# A nanobody against a bacterial CopG domain protein

An arginine stands at the end of a helix in the target, a bacterial ribbon-helix-helix CopG domain-containing protein. The site runs from that helix through a glycine-rich loop into a second helix, and much of it is nonpolar. The binder was a 118-residue nanobody, numbered sequentially rather than by an antibody scheme. All structures and effects described here came from a prediction model, and real binding may differ.

Target: MQKRQDGFHRRRFLHGGSPVAPTRRKEKTMGEYTRTVSCRMTEGDRQLLDKRAEALELANSEAIRALLRLPIADPDELDAFDRGSRVVVIDAKIMGRINRELIRWGRHYNQAVRALNTIAMFVRNKGGIDPQVAKEQLTKAADELELVQGSVEEIKDMVHDVHESERFWR

Starting nanobody: QVQLQESGGGLVQPGGSLRLSCAASGSSFILIVVGWYRQVPGKERELVATIAFDGSTNFADSARGRFTISRGNAKNTVYLQMNNLKPEDTAVYYCWSLILSKDGEDTWGQGTQVTVSS

Co-folded model of the target and the binder:
């Protein structure tokens, strides 16, 4: 099956961009893609396209079509690209998990701080400290800090997963 | 285990001064409260002064105005500065601390003798 893949016949002047052609066809005549868009590019734009296509192991036309699916919806995001900002595509589930863990971290941290501040208030205001109340508050602070540690480890794991995804885009 | 060691006790004349030190040693701990207690033979220990992790302090009526309590720069040492000492201040002085480590815990030092006598 000749995979002439529209746009896969590759440029000889591309840096490593002339792929060997694995190909396949569709039943809709010879071409799967029925519309053509033409645009003029600067030399820098062309070099960037070639680099991105090579990194993705795609032909230039395939790379363009794949990149159109990236979620860039407003000019501020486009300006961030122009400044050389890194863009990471993150599954919405992972973002939701990170947000929930950040909220949990904050709740446990605040509870630990409140318990310690209660002990300090007894020192300042009561002239002494009830040993039972002090131990209860101290134990609560220790327990809440252990939960903070658990939340930190969960966030670290999720951030590591995001970082590993970025590596695939070189 | 956190250990407390008092020092600075001794014999002093009325009106004199002494500085007691409580040094904490161990691994992975924070002193949440440090208190100085004193005990006269035949009586219960009584609180003299406390300092909390945030610098809050409190004093027994018998010590207020004459004693001060502070933490060293490394925060593992607490000082009791005792001025204008009186014979009734004669006692064994103990350091006590409420300590944040793995679990909530408290511990006592072994005590240091303070004697105020002519």
């Amino acid at each position: 099956m000749q995979k002439r893949q529209d746009g896969f016949h590759r440029r000889r002047f591309l840096h490593g961009g002339s792929p060997v052609a694995p190909t396949r066809r569709k039943e809709k005549t010879m071409g799967e893609y029925t519309r053509t868009v033409s645009c003029r590019m600067t030399e820098g734009d062309r070099q960037l396209l070639d680099k991105r296509a090579e990194a993705l192991e795609l032909a230039n036309s395939e790379a363009i079509r794949a990149l159109l699916r990236l979620p860039i919806a407003d000019p501020d995001e486009l300006d961030a690209f122009d400044r050389g900002s890194r863009v990471v595509v993150i599954d919405a589930k992972i973002m939701g998990r990170i947000n929930r863990e950040l909220i949990r971290w904050g709740r446990h941290y605040n509870q630990a701080v409140r318990a310690l501040n209660t002990i300090a208030m007894f020192v300042r205001n009561k002239g002494g400290i009830d040993p039972q109340v002090a131990k209860e508050q101290l134990t609560k602070a220790a327990d809440e800090l252990e939960l903070v540690q658990g939340s930190v480890e969960e966030i670290k794991d999720m951030v590591h997963d995001v970082h590993e995804s970025e590596r695939f885009w070189r | 285990q956190v250990q407390l060691q008092e020092s600075g006790g001794g014999l002093v004349q009325p009106g004199g001064s002494l500085r007691l030190s409580c040094a904490a040693s161990g691994s992975s701990f924070i002193l949440i409260v440090v208190g100085w207690y004193r005990q006269v033979p035949g009586k219960e220990r009584e609180l003299v002064a406390t300092i909390a992790f945030d610098g809050s302090t409190n004093f027994a009526d018998s010590a207020r105005g004459r004693f001060t309590i502070s933490r060293g720069n490394a925060k593992n040492t607490v000082y009791l500065q005792m001025n204008n000492l009186k014979p009734e201040d004669t006692a064994v002085y103990y350091c006590w601390s409420l300590i944040l480590s793995k679990d909530g815990e408290d511990t006592w030092g072994q005590g240091t003798q303070v004697t105020v006598s002519s």

At the start, the nanobody's CDR1 laid I32 against target L116 and I119, and V33 against V123. In CDR2, A52 and F53 covered target A120, S56 hydrogen-bonded to the arginine, R124, and N58 bonded to nearby backbone. In CDR3, L98 and L100 met at target L138, while D106 formed a salt bridge with K135. Each mutant was built on, and compared with, the best design so far: the baseline.

## I51Y+T57Q

I51Y+T57Q was a better predicted binder and became the baseline. In CDR2, I51 had grazed target V123, whereas tyrosine made no steady contact; Q57 brushed V123 and R124 just as threonine had. A salt bridge appeared elsewhere, between nanobody K102 and target E146, so any benefit may have been indirect.

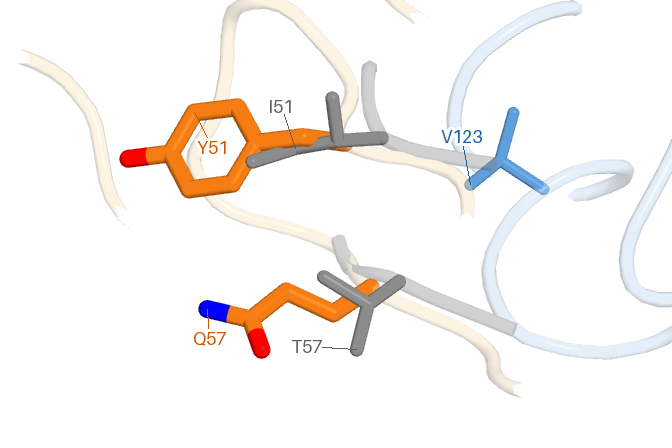
I51Y and T57Q near target V123, with old side chains gray, new ones orange and target residues blue. Throughout, dashed lines are the polar contacts of just the one model drawn; the description keeps to bonds found in a majority of the models.

## Y51I+D103N

Y51I+D103N was expected to enhance affinity, and was carried forward with Q57 retained. Position 51 returned to isoleucine, still without steady contact. In CDR3, neutralizing D103 moved a faint contact from target K135 and T139 to A142. Nanobody V33 gained target I129, L98 gained K135, and one N58 backbone bond shifted from R124 to N125, although T50 and N58 lost G127. The interface seemed to resettle, but neither substitution could be credited alone.

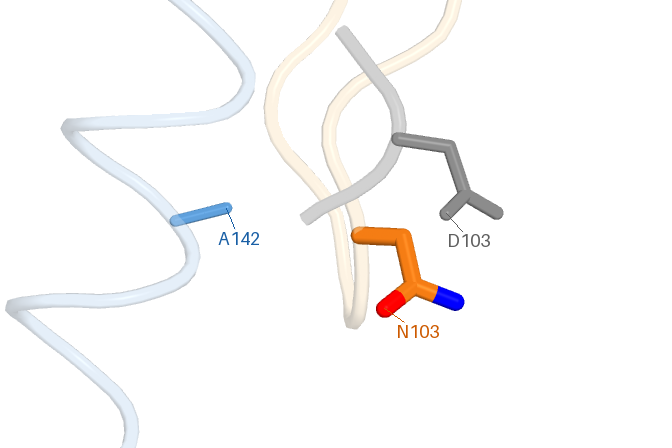
D103N near target A142, with the old binder laid onto the new pose.

## V33Y+S56Q

V33Y+S56Q was a far poorer predicted binder, and the model could not place it reliably. V33 had nestled against target V123 and I129, while S56 had both bonded to and rested on R124. Both replacements were larger, so crowding at either site was plausible.

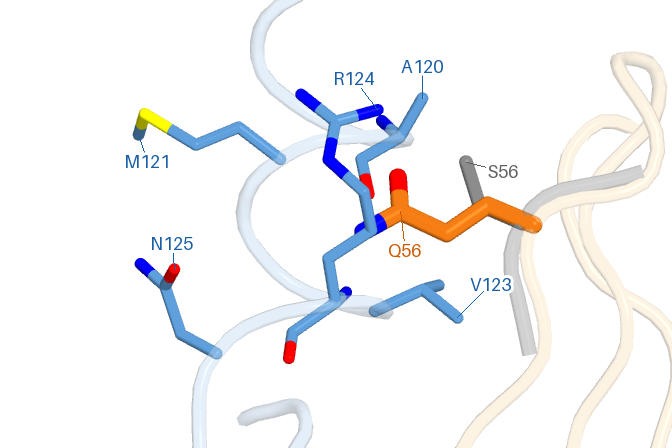
S56Q laid onto the earlier pose, beside target A120, V123 and R124.

## S28I+S56V

Affinity was expected to fall sharply with S28I+S56V, which had no dependable pose. S28 in CDR1 had made no steady contact, so suspicion fell on position 56: valine is branched and lacks the hydroxyl that serine offered target R124. An effect of I28 on loop shape remained possible.

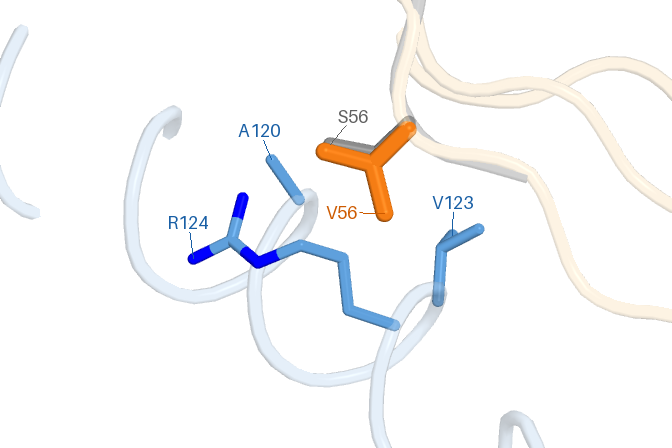
S56V laid onto the earlier pose, near target A120, V123 and R124.

## V33F+S56K

V33F+S56K was expected to be a much weaker binder, and its placement was uncertain. Phenylalanine kept position 33 nonpolar but may have been too bulky beside target V123 and I129. Lysine put a positive charge where serine had bonded to the positive R124. Either could have been responsible.

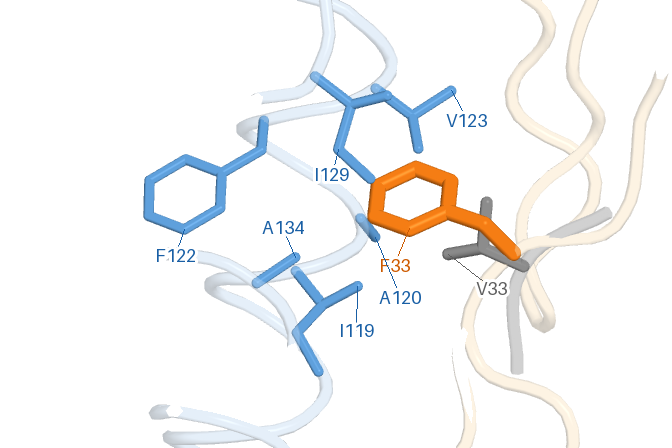
V33F laid onto the earlier pose, among target I119, V123 and I129.

## A52F+E105Q

With A52F+E105Q, predicted affinity dropped steeply and no convincing complex emerged. E105 in CDR3 had only skimmed target K135 and L138, but the methyl group of A52 had sat directly against A120 and V123. The likelier problem was a ring that held CDR2 away from the helix.

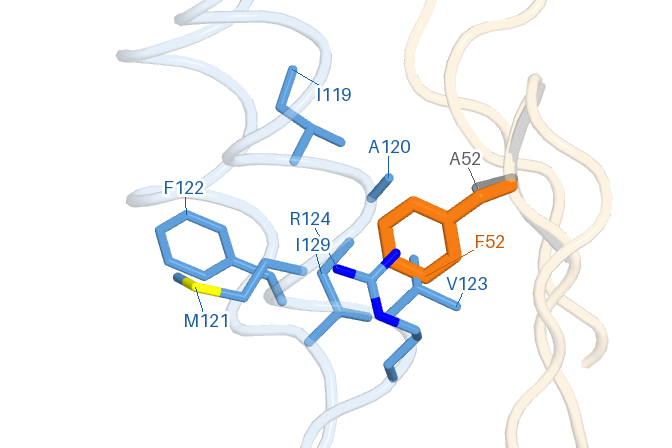
A52F laid onto the earlier pose, against target A120, V123 and their neighbors.

## D54W+S56F

D54W+S56F was a much poorer predicted binder, with no settled binding mode. In the baseline, D54 formed a salt bridge with target R124 alongside the S56 hydrogen bond. Aromatic rings can stack on arginine, but here they apparently could not replace its polar partners.

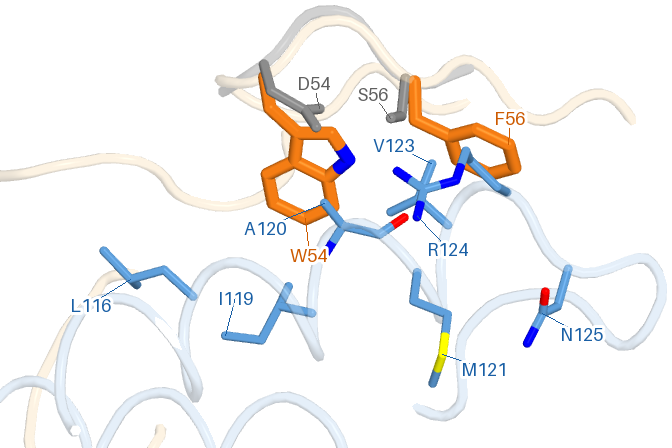
D54W and S56F laid onto the earlier pose, around target A120, V123 and R124.

## I32L+N58E

I32L+N58E was expected to reduce affinity greatly, and could not be positioned with confidence. I32 had fitted against target L116, I119 and L138, a fit that leucine's different branching might disturb. N58 had bonded to the backbone of V123 and N125, and glutamate, besides being longer, cannot donate hydrogen bonds to backbone carbonyls.

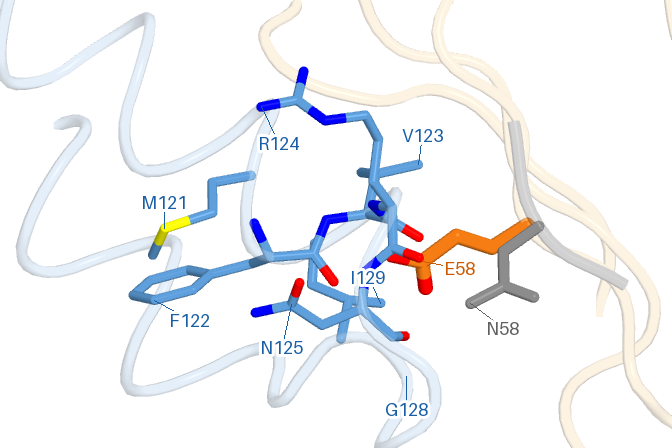
N58E laid onto the earlier pose, near target V123, R124 and N125.

## K102R

K102R was a poorer predicted binder despite keeping the charge. This CDR3 lysine no longer had a steady target contact in the baseline, and arginine merely grazed A142. Farther off, nanobody N58 traded its backbone bond to target N125 for one to R124 and touched G127. These shifts did not clearly explain the loss.

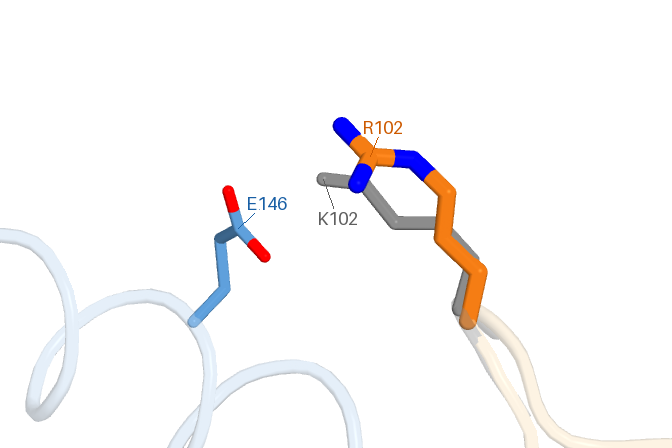
K102R with target E146.

## T50Q

T50Q was expected to be a stronger binder and became the new baseline. Threonine, at the start of CDR2, had hardly reached target V123 and I129. Glutamine lay against G128 and hydrogen-bonded to the backbone of I129, suggesting that its extra length let an amide reach the exposed backbone of this loop. Nanobody N58 also gained contact with target G128, F53 with A120 and W96 with A134, while V33 lost I129.

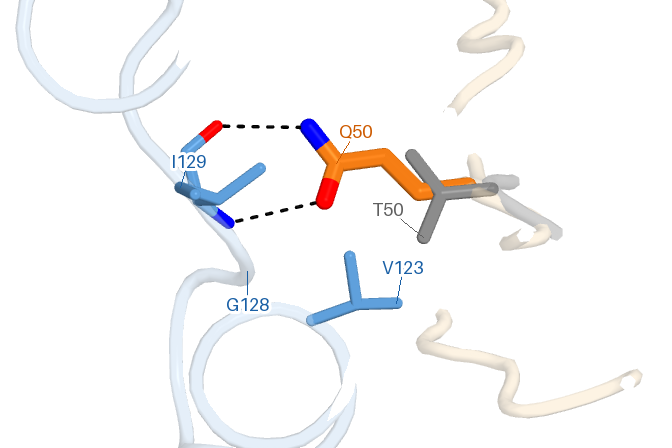
T50Q beside target V123, G128 and I129.

## N58D+D106E

A far weaker binder was expected from N58D+D106E. Aspartate at 58 still touched target V123, but exchanged the backbone bonds to V123 and N125 for a bond to G127 and contact with K126. Nanobody Q50 lost its hold on target G128 and I129, and W96 left P131. D106 had by now only brushed P131 and K135, and glutamate made no steady contact. As with glutamate at 58, losing the amide donor was a plausible cause, though it was not tested alone.

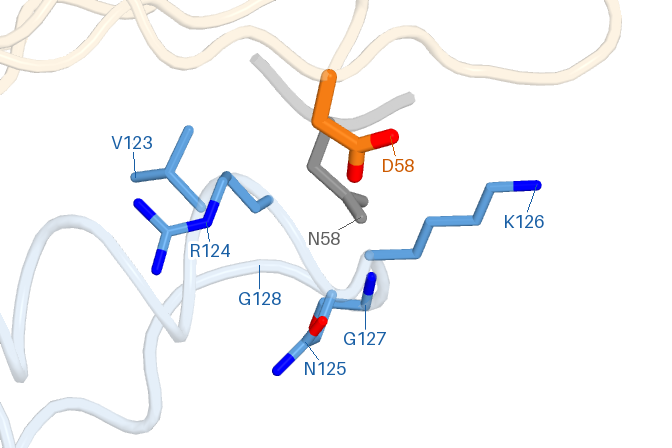
N58D beside the target stretch from V123 to G128.

## S56H+I99L

S56H+I99L was a far poorer predicted binder and gave no trustworthy pose. I99 in CDR3 had made only glancing contact with target L138. Histidine can form hydrogen bonds, but its ring may not have fitted where the small serine met R124.

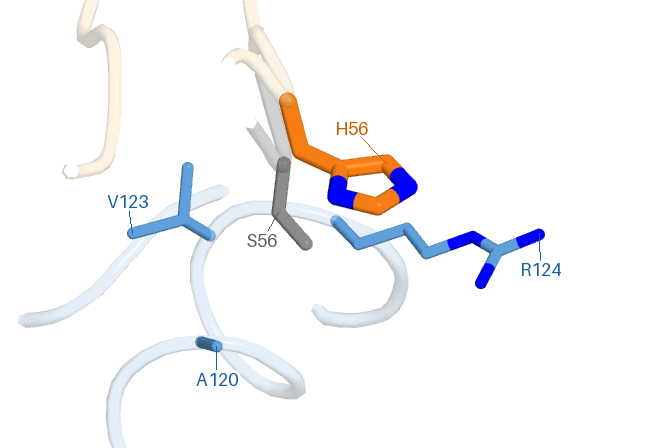
S56H near target A120, V123 and R124.

## S56N+D106M

S56N+D106M was expected to reduce affinity. Asparagine still rested on target R124 but bonded to the backbone of A120 instead, and the D54 salt bridge to R124 disappeared. Methionine turned a faint contact with target P131 into packing, and nanobody L47 reached G127, but I32 lost L138 and W96 lost A134. The new contacts apparently did not make up for those surrendered, particularly at the arginine.

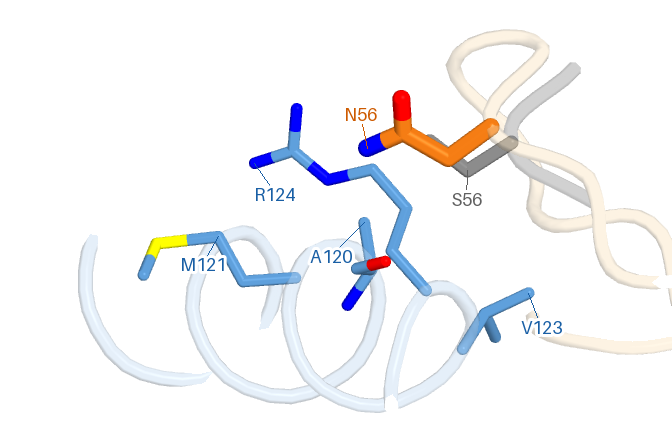
S56N beside target A120, M121, V123 and R124.

## L98Y

On its own, L98Y made a much poorer predicted binder, with no reliable placement. The CDR3 leucine had bridged both target helices, touching I119 on one and A134, K135 and L138 on the other. Tyrosine was probably too long and rigid for this largely nonpolar recess, and its hydroxyl may have lacked a partner.

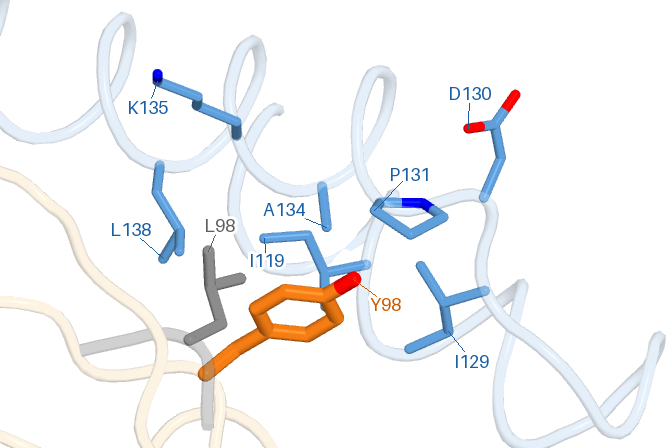
L98Y among target I119, A134, K135 and L138.

## G104S

G104S left predicted affinity essentially unchanged and was not kept. The CDR3 glycine had hovered near target K135, L138, T139 and A142; serine leaned on L138 and hydrogen-bonded to T139. Nanobody I32 meanwhile lost L138, which may have offset the gain.

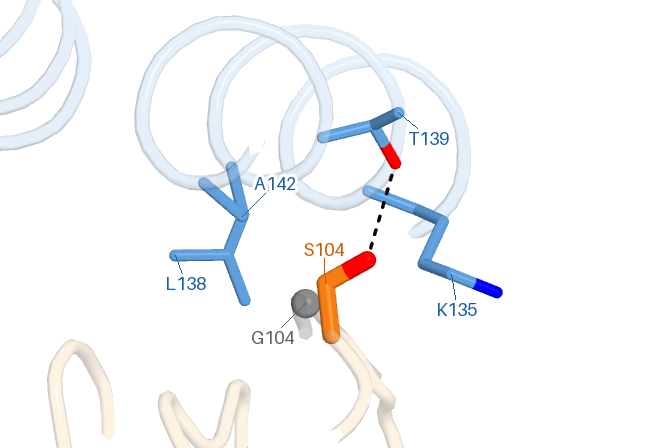
G104S near target K135, L138, T139 and A142.

## F53E

F53E was expected to weaken affinity severely, and its pose was unresolved. The phenylalanine in CDR2 had covered target L116 and A120. Glutamate presumably gave up that hydrophobic packing while bringing a charge against a nonpolar surface.

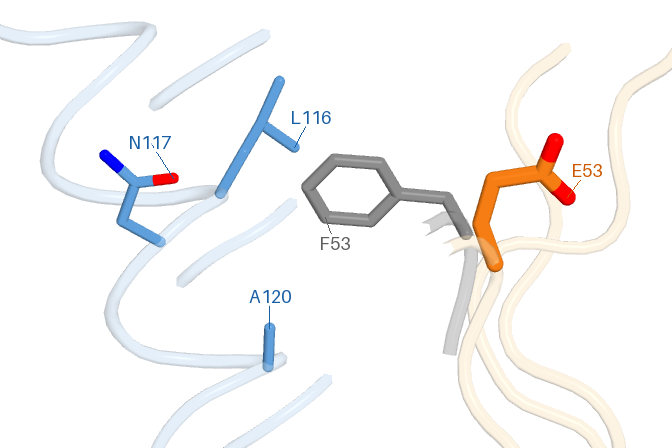
F53E near target L116, N117 and A120.

## F53Y+D106E

F53Y+D106E was a poorer predicted binder. Tyrosine kept target L116 and added a hydrogen bond to N117, but no longer covered A120, and nanobody I32 lost L138. E106 only grazed target P131. A polar bond may have been a poor exchange for the lost packing, although the two substitutions could not be separated.

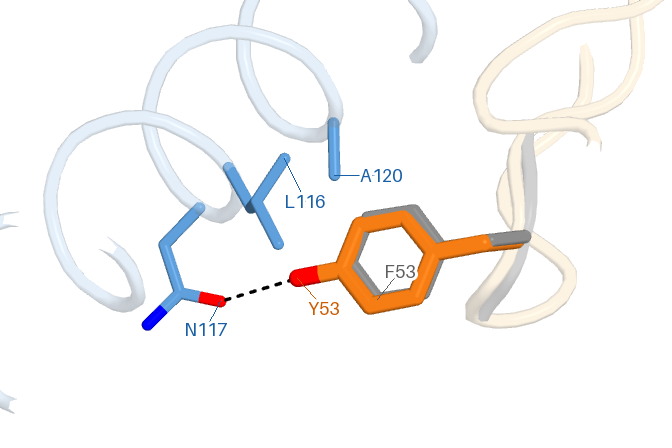
F53Y near target L116, N117 and A120.

## The final design

The best design carried T50Q+T57Q+D103N. It was a far better predicted binder than the starting nanobody, with an interface modelled at moderate confidence.

Final nanobody: QVQLQESGGGLVQPGGSLRLSCAASGSSFILIVVGWYRQVPGKERELVAQIAFDGSQNFADSARGRFTISRGNAKNTVYLQMNNLKPEDTAVYYCWSLILSKNGEDTWGQGTQVTVSS

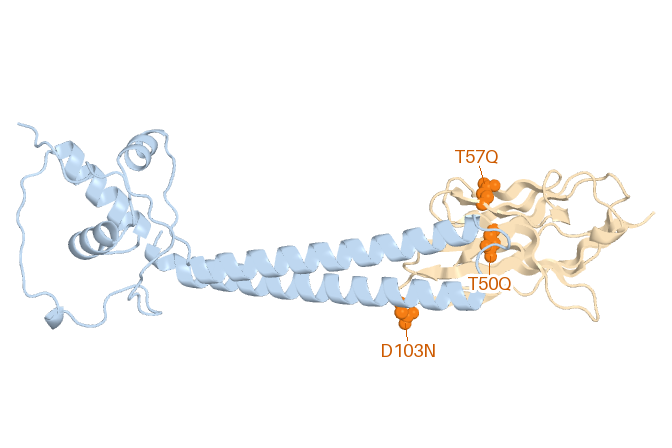
The final complex, with the target pale blue, the binder pale orange and side chains that differ from the start as orange spheres.

## What this target wants

The predictions favored closely fitting nonpolar side chains over the two helices. Nanobody I32, L98 and L100 surrounded target L138, with I32 and L98 also reaching I119. F53 covered target L116 and A120, the small V33 and A52 met V123, and W96 lay on P131 and A134.

Target R124 was best served by an acid at nanobody position 54 and serine at 56. Every mutant that replaced S56 fared worse, although each carried a second substitution. Around the glycine-rich loop, the predictions favored neutral amides that could bond to backbone: asparagine at 58 and glutamine at 50, the only substitution shown to help by itself.

The clearest things to avoid were tyrosine at 98 and glutamate at 53, with a smaller, unexplained penalty for arginine at 102. Paired substitutions also argued against rings at 33 and 52 and acids at 58. An added hydrogen bond was not enough in itself: those from S104 and Y53 came with lost packing and no predicted gain.